Scientist: The target is a Corynebacterium protein with a FeoA-like domain, a fold associated with ferrous iron transport.

Its sequence is: MNTEAPTCLTQLGLNCTAQICSVDDCAMSRSTCRRLAELGLRAGQSITVVQKIAGGGRIVKASSVRYALDKQLASAIQVRTA

The starting minibinder, 71 residues long, is: SSFADNIIEFGEHLFGVRVSPKKKKILRRRVRRYLRRLAKKLGEENHRKAFVEIDEEFFRDLERIFREVLN

This is the structural model for those sequences.
Amino acid sequence: MNTEAPTCLTQLGLNCTAQICSVDDCAMSRSTCRRLAELGLRAGQSITVVQKIAGGGRIVKASSVRYALDKQLASAIQVRTA
Amino acid sequence: SSFADNIIEFGEHLFGVRVSPKKKKILRRRVRRYLRRLAKKLGEENHRKAFVEIDEEFFRDLERIFREVLN
């Protein structure tokens, strides 16, 4: 893995899977970041975009759980492919 | 452009409907109230509602809300 460009979750294609690199300081709050980590949305977790919302939100799947994420949160999740 | 609006757009896509501006105002109020209850159940503050788990209960609740507002 010599060459990786970080991309945010909003740049991941439909039905594509990537690994979370980081969740960027969470523009929301520390409690939001803690909650995301408790749900498994943290560095190393594989995440798949299963639907794109025209307003910029995303429906994703991590492990066996689906989540709706707003645009700001989806943009704060940094990912890498393979 | 709020998280409730994103959920409404998700529902429009899921249920194959387009919601008029008048009914969207009503629907937004109902969805926001629903999301607040869900956040309290999960121990989250309302201003931190940037995500929600989508499970069978969520699907059923959202479908019911759409039906009640759209007839």
């Amino acid at each position: 893995m010599n060459t990786e460009a970080p991309t945010c979750l909003t740049q991941l294609g439909l039905n594509c899977t990537a690994q979370i690199c980081s969740v960027d300081d969470c523009a929301m709050s520390r409690s939001t970041c803690r909650r995301l980590a408790e749900l498994g949305l943290r560095a190393g977790q594989s995440i798949t975009v299963v639907q794109k919302i025209a307003g910029g939100g995303r429906i994703v799947k991590a492990s066996s759980v689906r989540y709706a994420l707003d645009k700001q949160l989806a943009s704060a999740i940094q990912v890498r492919t393979a | 452009s709020s998280f409730a609006d994103n959920i409404i757009e998700f529902g429009e896509h899921l249920f194959g409907v387009r919601v008029s501006p008048k009914k969207k105002k009503i629907l937004r109020r109902r969805v926001r109230r629903y999301l607040r209850r869900l956040a309290k159940k999960l121990g989250e503050e309302n201003h931190r509602k940037a995500f929600v788990e989508i499970d069978e209960e969520f699907f059923r609740d959202l479908e019911r809300i759409f039906r009640e507002v759209l007839n």

Where does it sit on the target?

Colleague: It covers target strands carrying I53, I59 and V65 to L69, and a helical patch including R35, L36, L39 and L73. All structures and effects here are computed rather than measured, each effect reflecting how a prediction model rates the interface.

Scientist: What does the binder swap I54D do? I54 lies in a loop against target I59, R66, Y67 and A68, sharing a backbone hydrogen bond with R66.

Colleague: Computed binding goes down sharply, and the mutant cannot be placed reliably. Burying a charge on this largely nonpolar patch is probably costly. The starting design remains the template, meaning the best so far, on which each mutant is built.

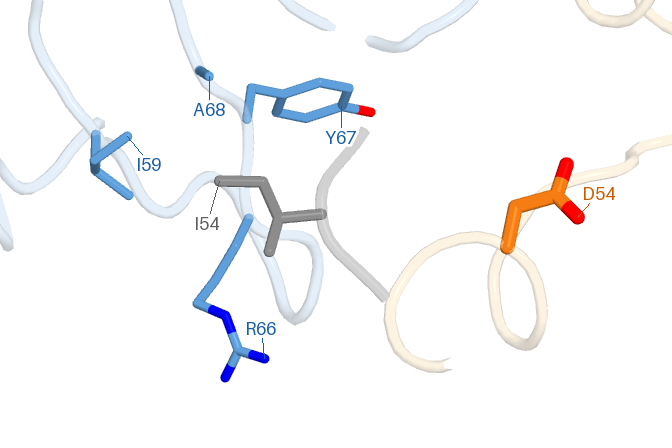
I54D overlaid on the earlier pose, with the old side chain gray, the new one orange, and target I59, R66, Y67 and A68 blue. Dashes in these pictures mark polar contacts in a single prediction; the description keeps to bonds found in a majority of the models.

Scientist: And R48E, at a loop position with no lasting target contact?

Colleague: Computed binding holds level, so the swap is dropped. The glutamate finds no steady partner either, which may explain the indifference, although binder K49 now lies near the similarly charged target R35.

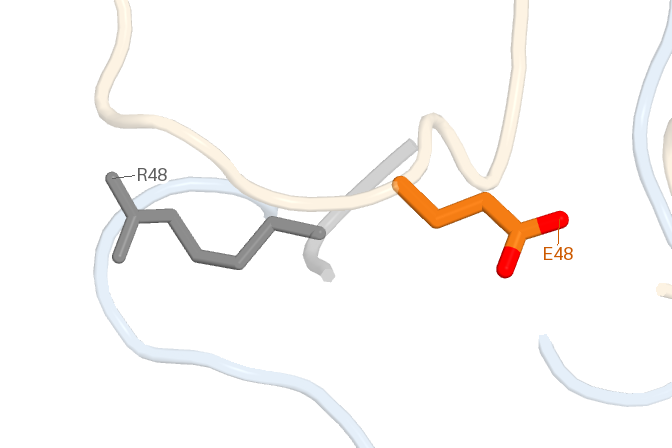
R48E, with the old binder overlaid on the new pose and no target residue near enough to draw.

Scientist: In the binder's first helix, N6 only grazes target I53, G55, G57, D70 and K71. What about N6L?

Colleague: Computed binding goes up a lot, and this mutant becomes the template. Leucine settles against target I53 and G57, probably covering nonpolar surface that suits the polar asparagine poorly.

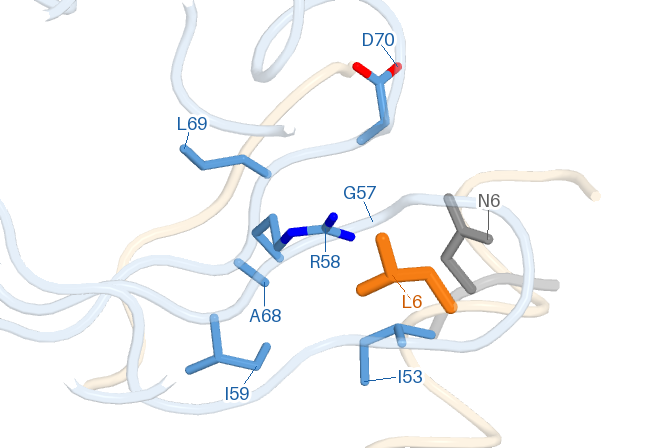
N6L among target I53, G57, I59 and D70.

Scientist: E53D shortens a binder strand residue that rests on target V65 and Y67. What follows?

Colleague: A large drop in computed binding. Aspartate keeps target Y67 and forms a salt bridge with R35, but loses V65. Glutamate's longer reach and better fit to a strand may outweigh the new charge pair.

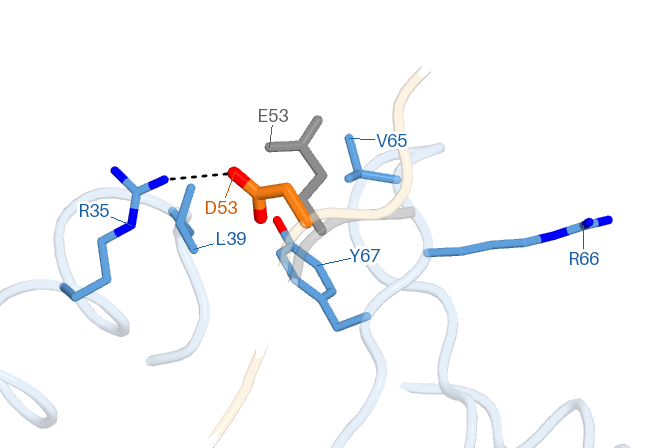
E53D with target R35, V65 and Y67.

Scientist: How does H47P fare? That loop histidine has no consistent target partner.

Colleague: Computed binding is about the same, and the template keeps histidine. Proline has no partner either, and the loop apparently tolerates its rigidity.

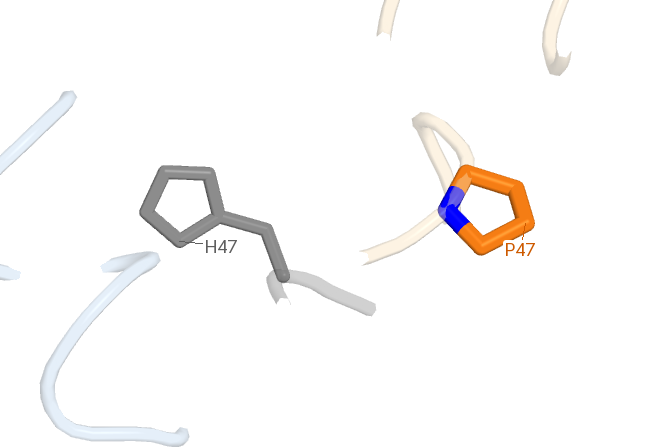
H47P, with the old binder overlaid on the new pose and no target residue within drawing range.

Scientist: Binder F51, on the strand, nestles among target T32, R35, L36, L39, L69 and L73. What happens with F51R?

Colleague: Computed binding goes down steeply, with no dependable pose to inspect. A likely cause is putting positive charge into a leucine-lined pocket beside target R35.

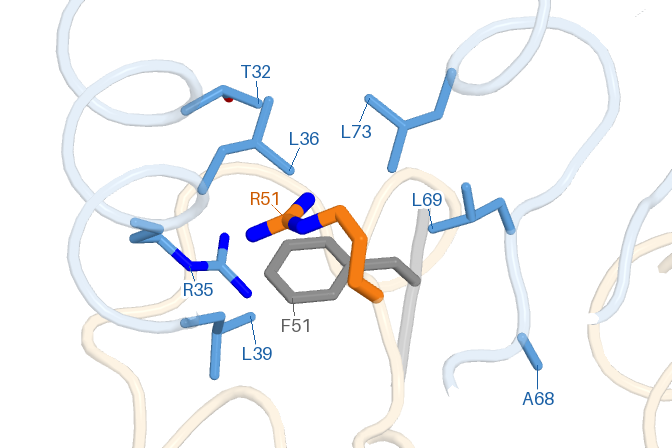
F51R with target R35, L36, L39, L69 and L73.

Scientist: And E44L? This loop glutamate leans on target R35 and forms a salt bridge with it.

Colleague: Computed binding goes down. Leucine still touches that arginine but cannot pair with its charge, suggesting that the salt bridge contributes.

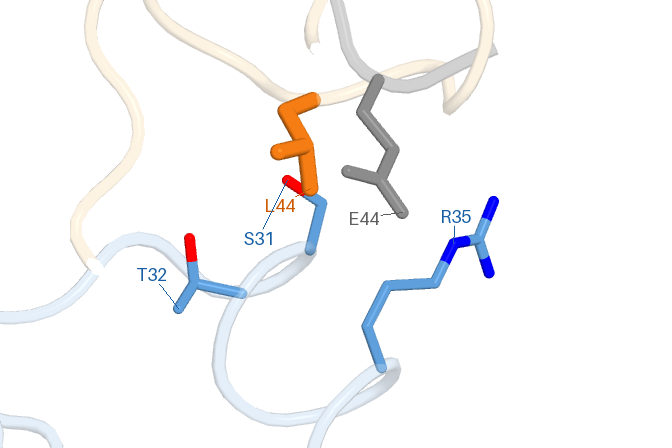
E44L beside target S31, T32 and R35.

Scientist: Back in the first helix, binder F10 touches target I59. What does F10I do?

Colleague: It leaves computed binding about level and is not kept. Isoleucine contacts target I53 and I59. Binder E9 shifts its hydrogen bond from the backbone of target A54 to that of G55, while binder F3 loses target A68 and L69. Gains and losses may cancel.

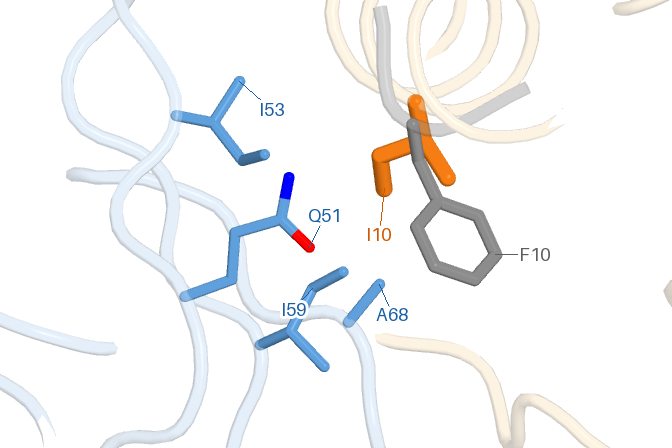
F10I with target Q51, I53, I59 and A68.

Scientist: Further along that helix, L14 has no stable contact with the target. What about L14E?

Colleague: Computed binding goes up, so L14E joins N6L in the template. The glutamate forms a salt bridge with target R66, the likely source of the gain, even though binder F3 loses touch with target L69.

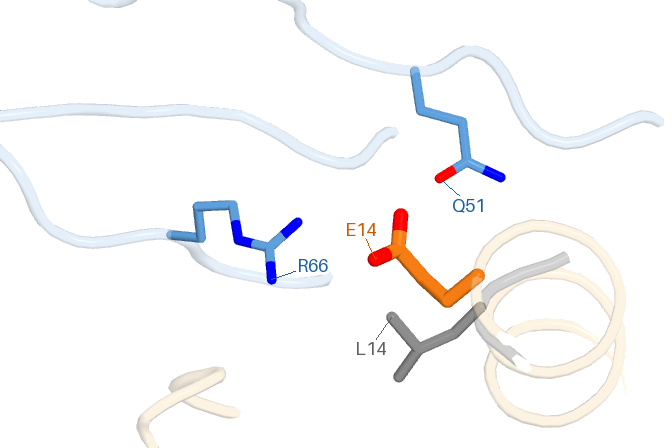
L14E near target Q51 and R66.

Scientist: What does F51M do in the pocket where phenylalanine meets target T32, R35, L36, L39, L69 and L73?

Colleague: Computed binding hardly moves, and phenylalanine stays. Methionine retains target R35, L36, L39 and L73, plausibly serving as a flexible nonpolar substitute.

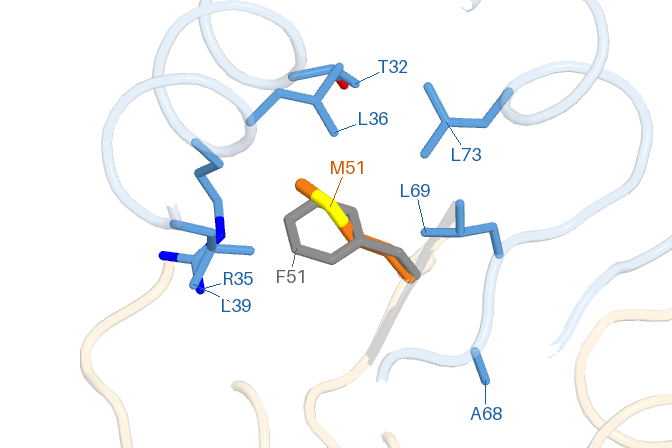
F51M among target R35, L36, L39 and L73.

Scientist: And F51S, putting a small polar side chain in that same pocket?

Colleague: Again computed binding is essentially unchanged, as is the template. Serine touches only target L39 and L69. The contacts don't explain why losing so much packing costs so little, but the ring appears dispensable here.

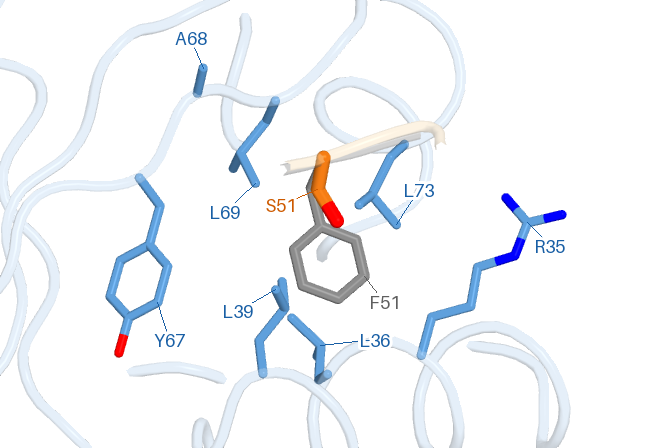
F51S with target R35, L39, L69 and L73.

Scientist: Early in the first helix, binder F3 rests against target A68 and D70. How does F3L compare?

Colleague: There is no clear change in computed binding, so F3 stays. Leucine keeps only target A68. Binder L6 trades target D70 for A68, binder H47 gains a hydrogen bond to target S31, and binder F51 reaches target Y67, perhaps compensating.

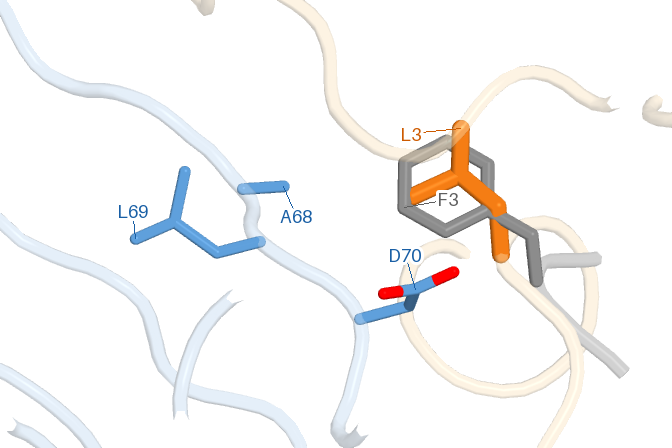
F3L beside target A68, L69 and D70.

Scientist: Binder L6 contacts target I53, G57 and D70 in the template. What comes of L6P?

Colleague: Computed binding goes far down. Proline holds only target I53, although binder F3 regains target L69. Proline covers less surface and, lacking a backbone amide hydrogen, probably disturbs the helix.

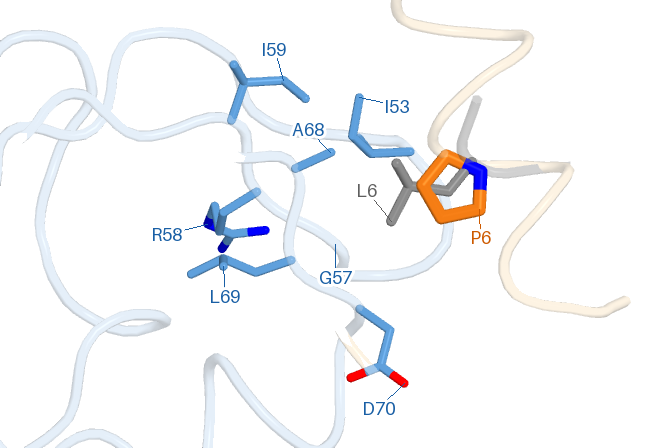
L6P among target I53, G57, I59 and D70.

Scientist: What about F51R now that the template carries L14E? The phenylalanine still sits among target T32, R35 and the leucines.

Colleague: Computed binding again goes down heavily. This time the arginine is modelled against target L39 and L73, with a salt bridge to E38, but close to R35. Since serine is tolerated, repulsion and charge burial are likelier causes than loss of the ring.

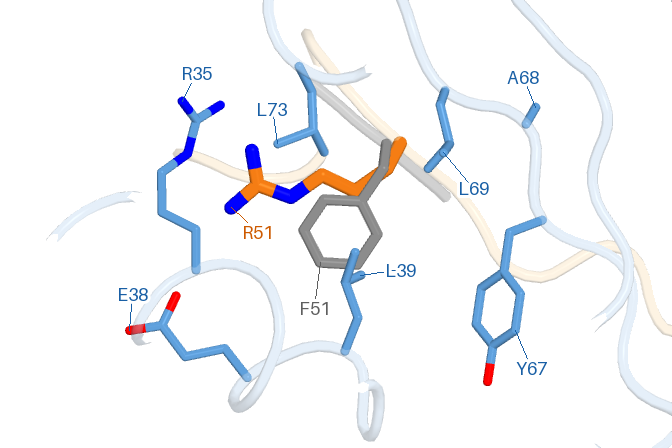
F51R with target R35, E38, L39 and L73.

Scientist: And E45Y, where the loop glutamate just brushes target S31?

Colleague: Computed binding stays roughly where it is, so the swap is left out. Tyrosine makes no persistent contact, so its ring presumably adds little to the interface.

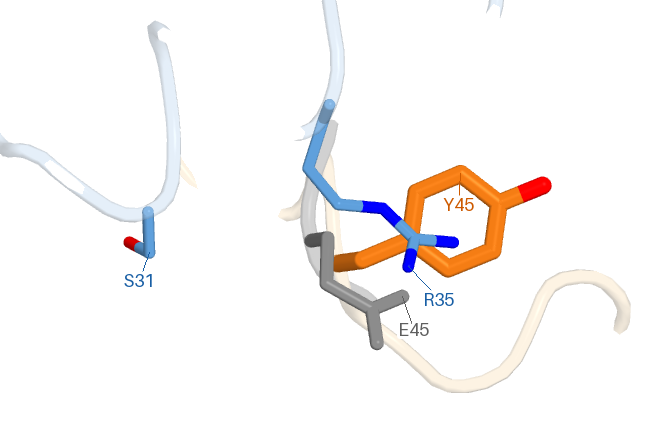
E45Y near target S31 and R35.

Scientist: Binder F10 now touches both I59 and R66 on the target. What does F10L do?

Colleague: Down goes computed binding. Leucine keeps target I59 but loses R66, and binder H13 leaves target Q51, while binder F3 gains target L69. Unlike isoleucine, leucine picks up no contact with target I53, which may matter, though those mutants come from different templates.

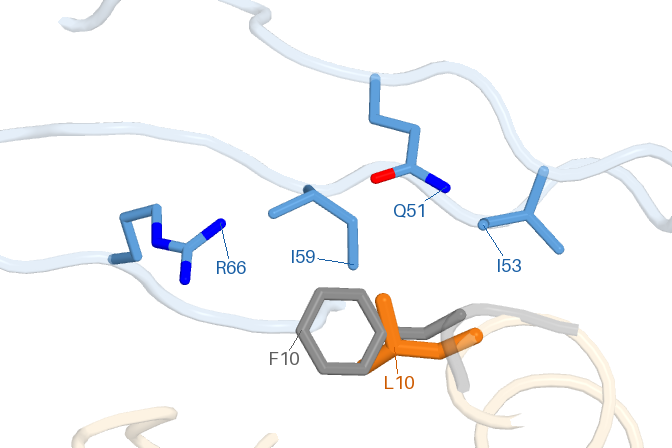
F10L with target Q51, I53, I59 and R66.

Scientist: How about K49L? That loop lysine makes only glancing contact with target D70.

Colleague: Computed binding goes up, and the swap enters the template. Leucine itself only skims target R35 and D70. However, binder L42 now rests on target R35, and binder E44 gains hydrogen bonds to target S29 and S31, while binder L6 and E9 lose packing against target D70 and A54, respectively. Removing a positive charge near target R35 may let the loop settle closer.

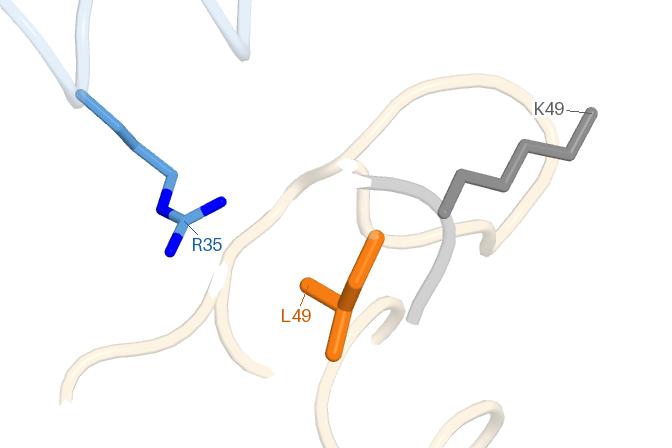
K49L beside target R35.

Scientist: Which design comes out best overall?

Colleague: The one carrying N6L, L14E and K49L, with a confidently predicted interface and computed binding far above the start.

Its sequence is: SSFADLIIEFGEHEFGVRVSPKKKKILRRRVRRYLRRLAKKLGEENHRLAFVEIDEEFFRDLERIFREVLN

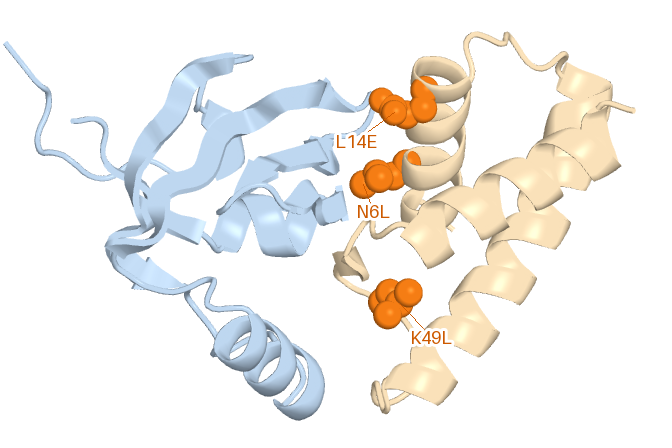
The whole final complex, with the target pale blue, the binder pale orange and side chains that differ from the start as orange spheres.

Scientist: So what does this target want from a binder?

Colleague: The predictions favor a binder strand paired with the target's, through backbone hydrogen bonds from binder A50, V52 and I54 to target D70, A68 and R66. Along that binder segment, they prefer nonpolar isoleucine at 54 and glutamate at 53. Position 51 accepts phenylalanine, methionine or even serine.

On the binder's first helix, they favor leucine at 6 against target I53 and G57, phenylalanine or possibly isoleucine at 10 over target I59, and glutamate at 14 opposite target R66. Near target R35, the binder loop does best with glutamate at 44 and leucine in place of lysine at 49.

In the binder, the predictions argue against aspartate at 53 or 54, arginine at 51, proline at 6 and, less strongly, leucine at 10 or 44.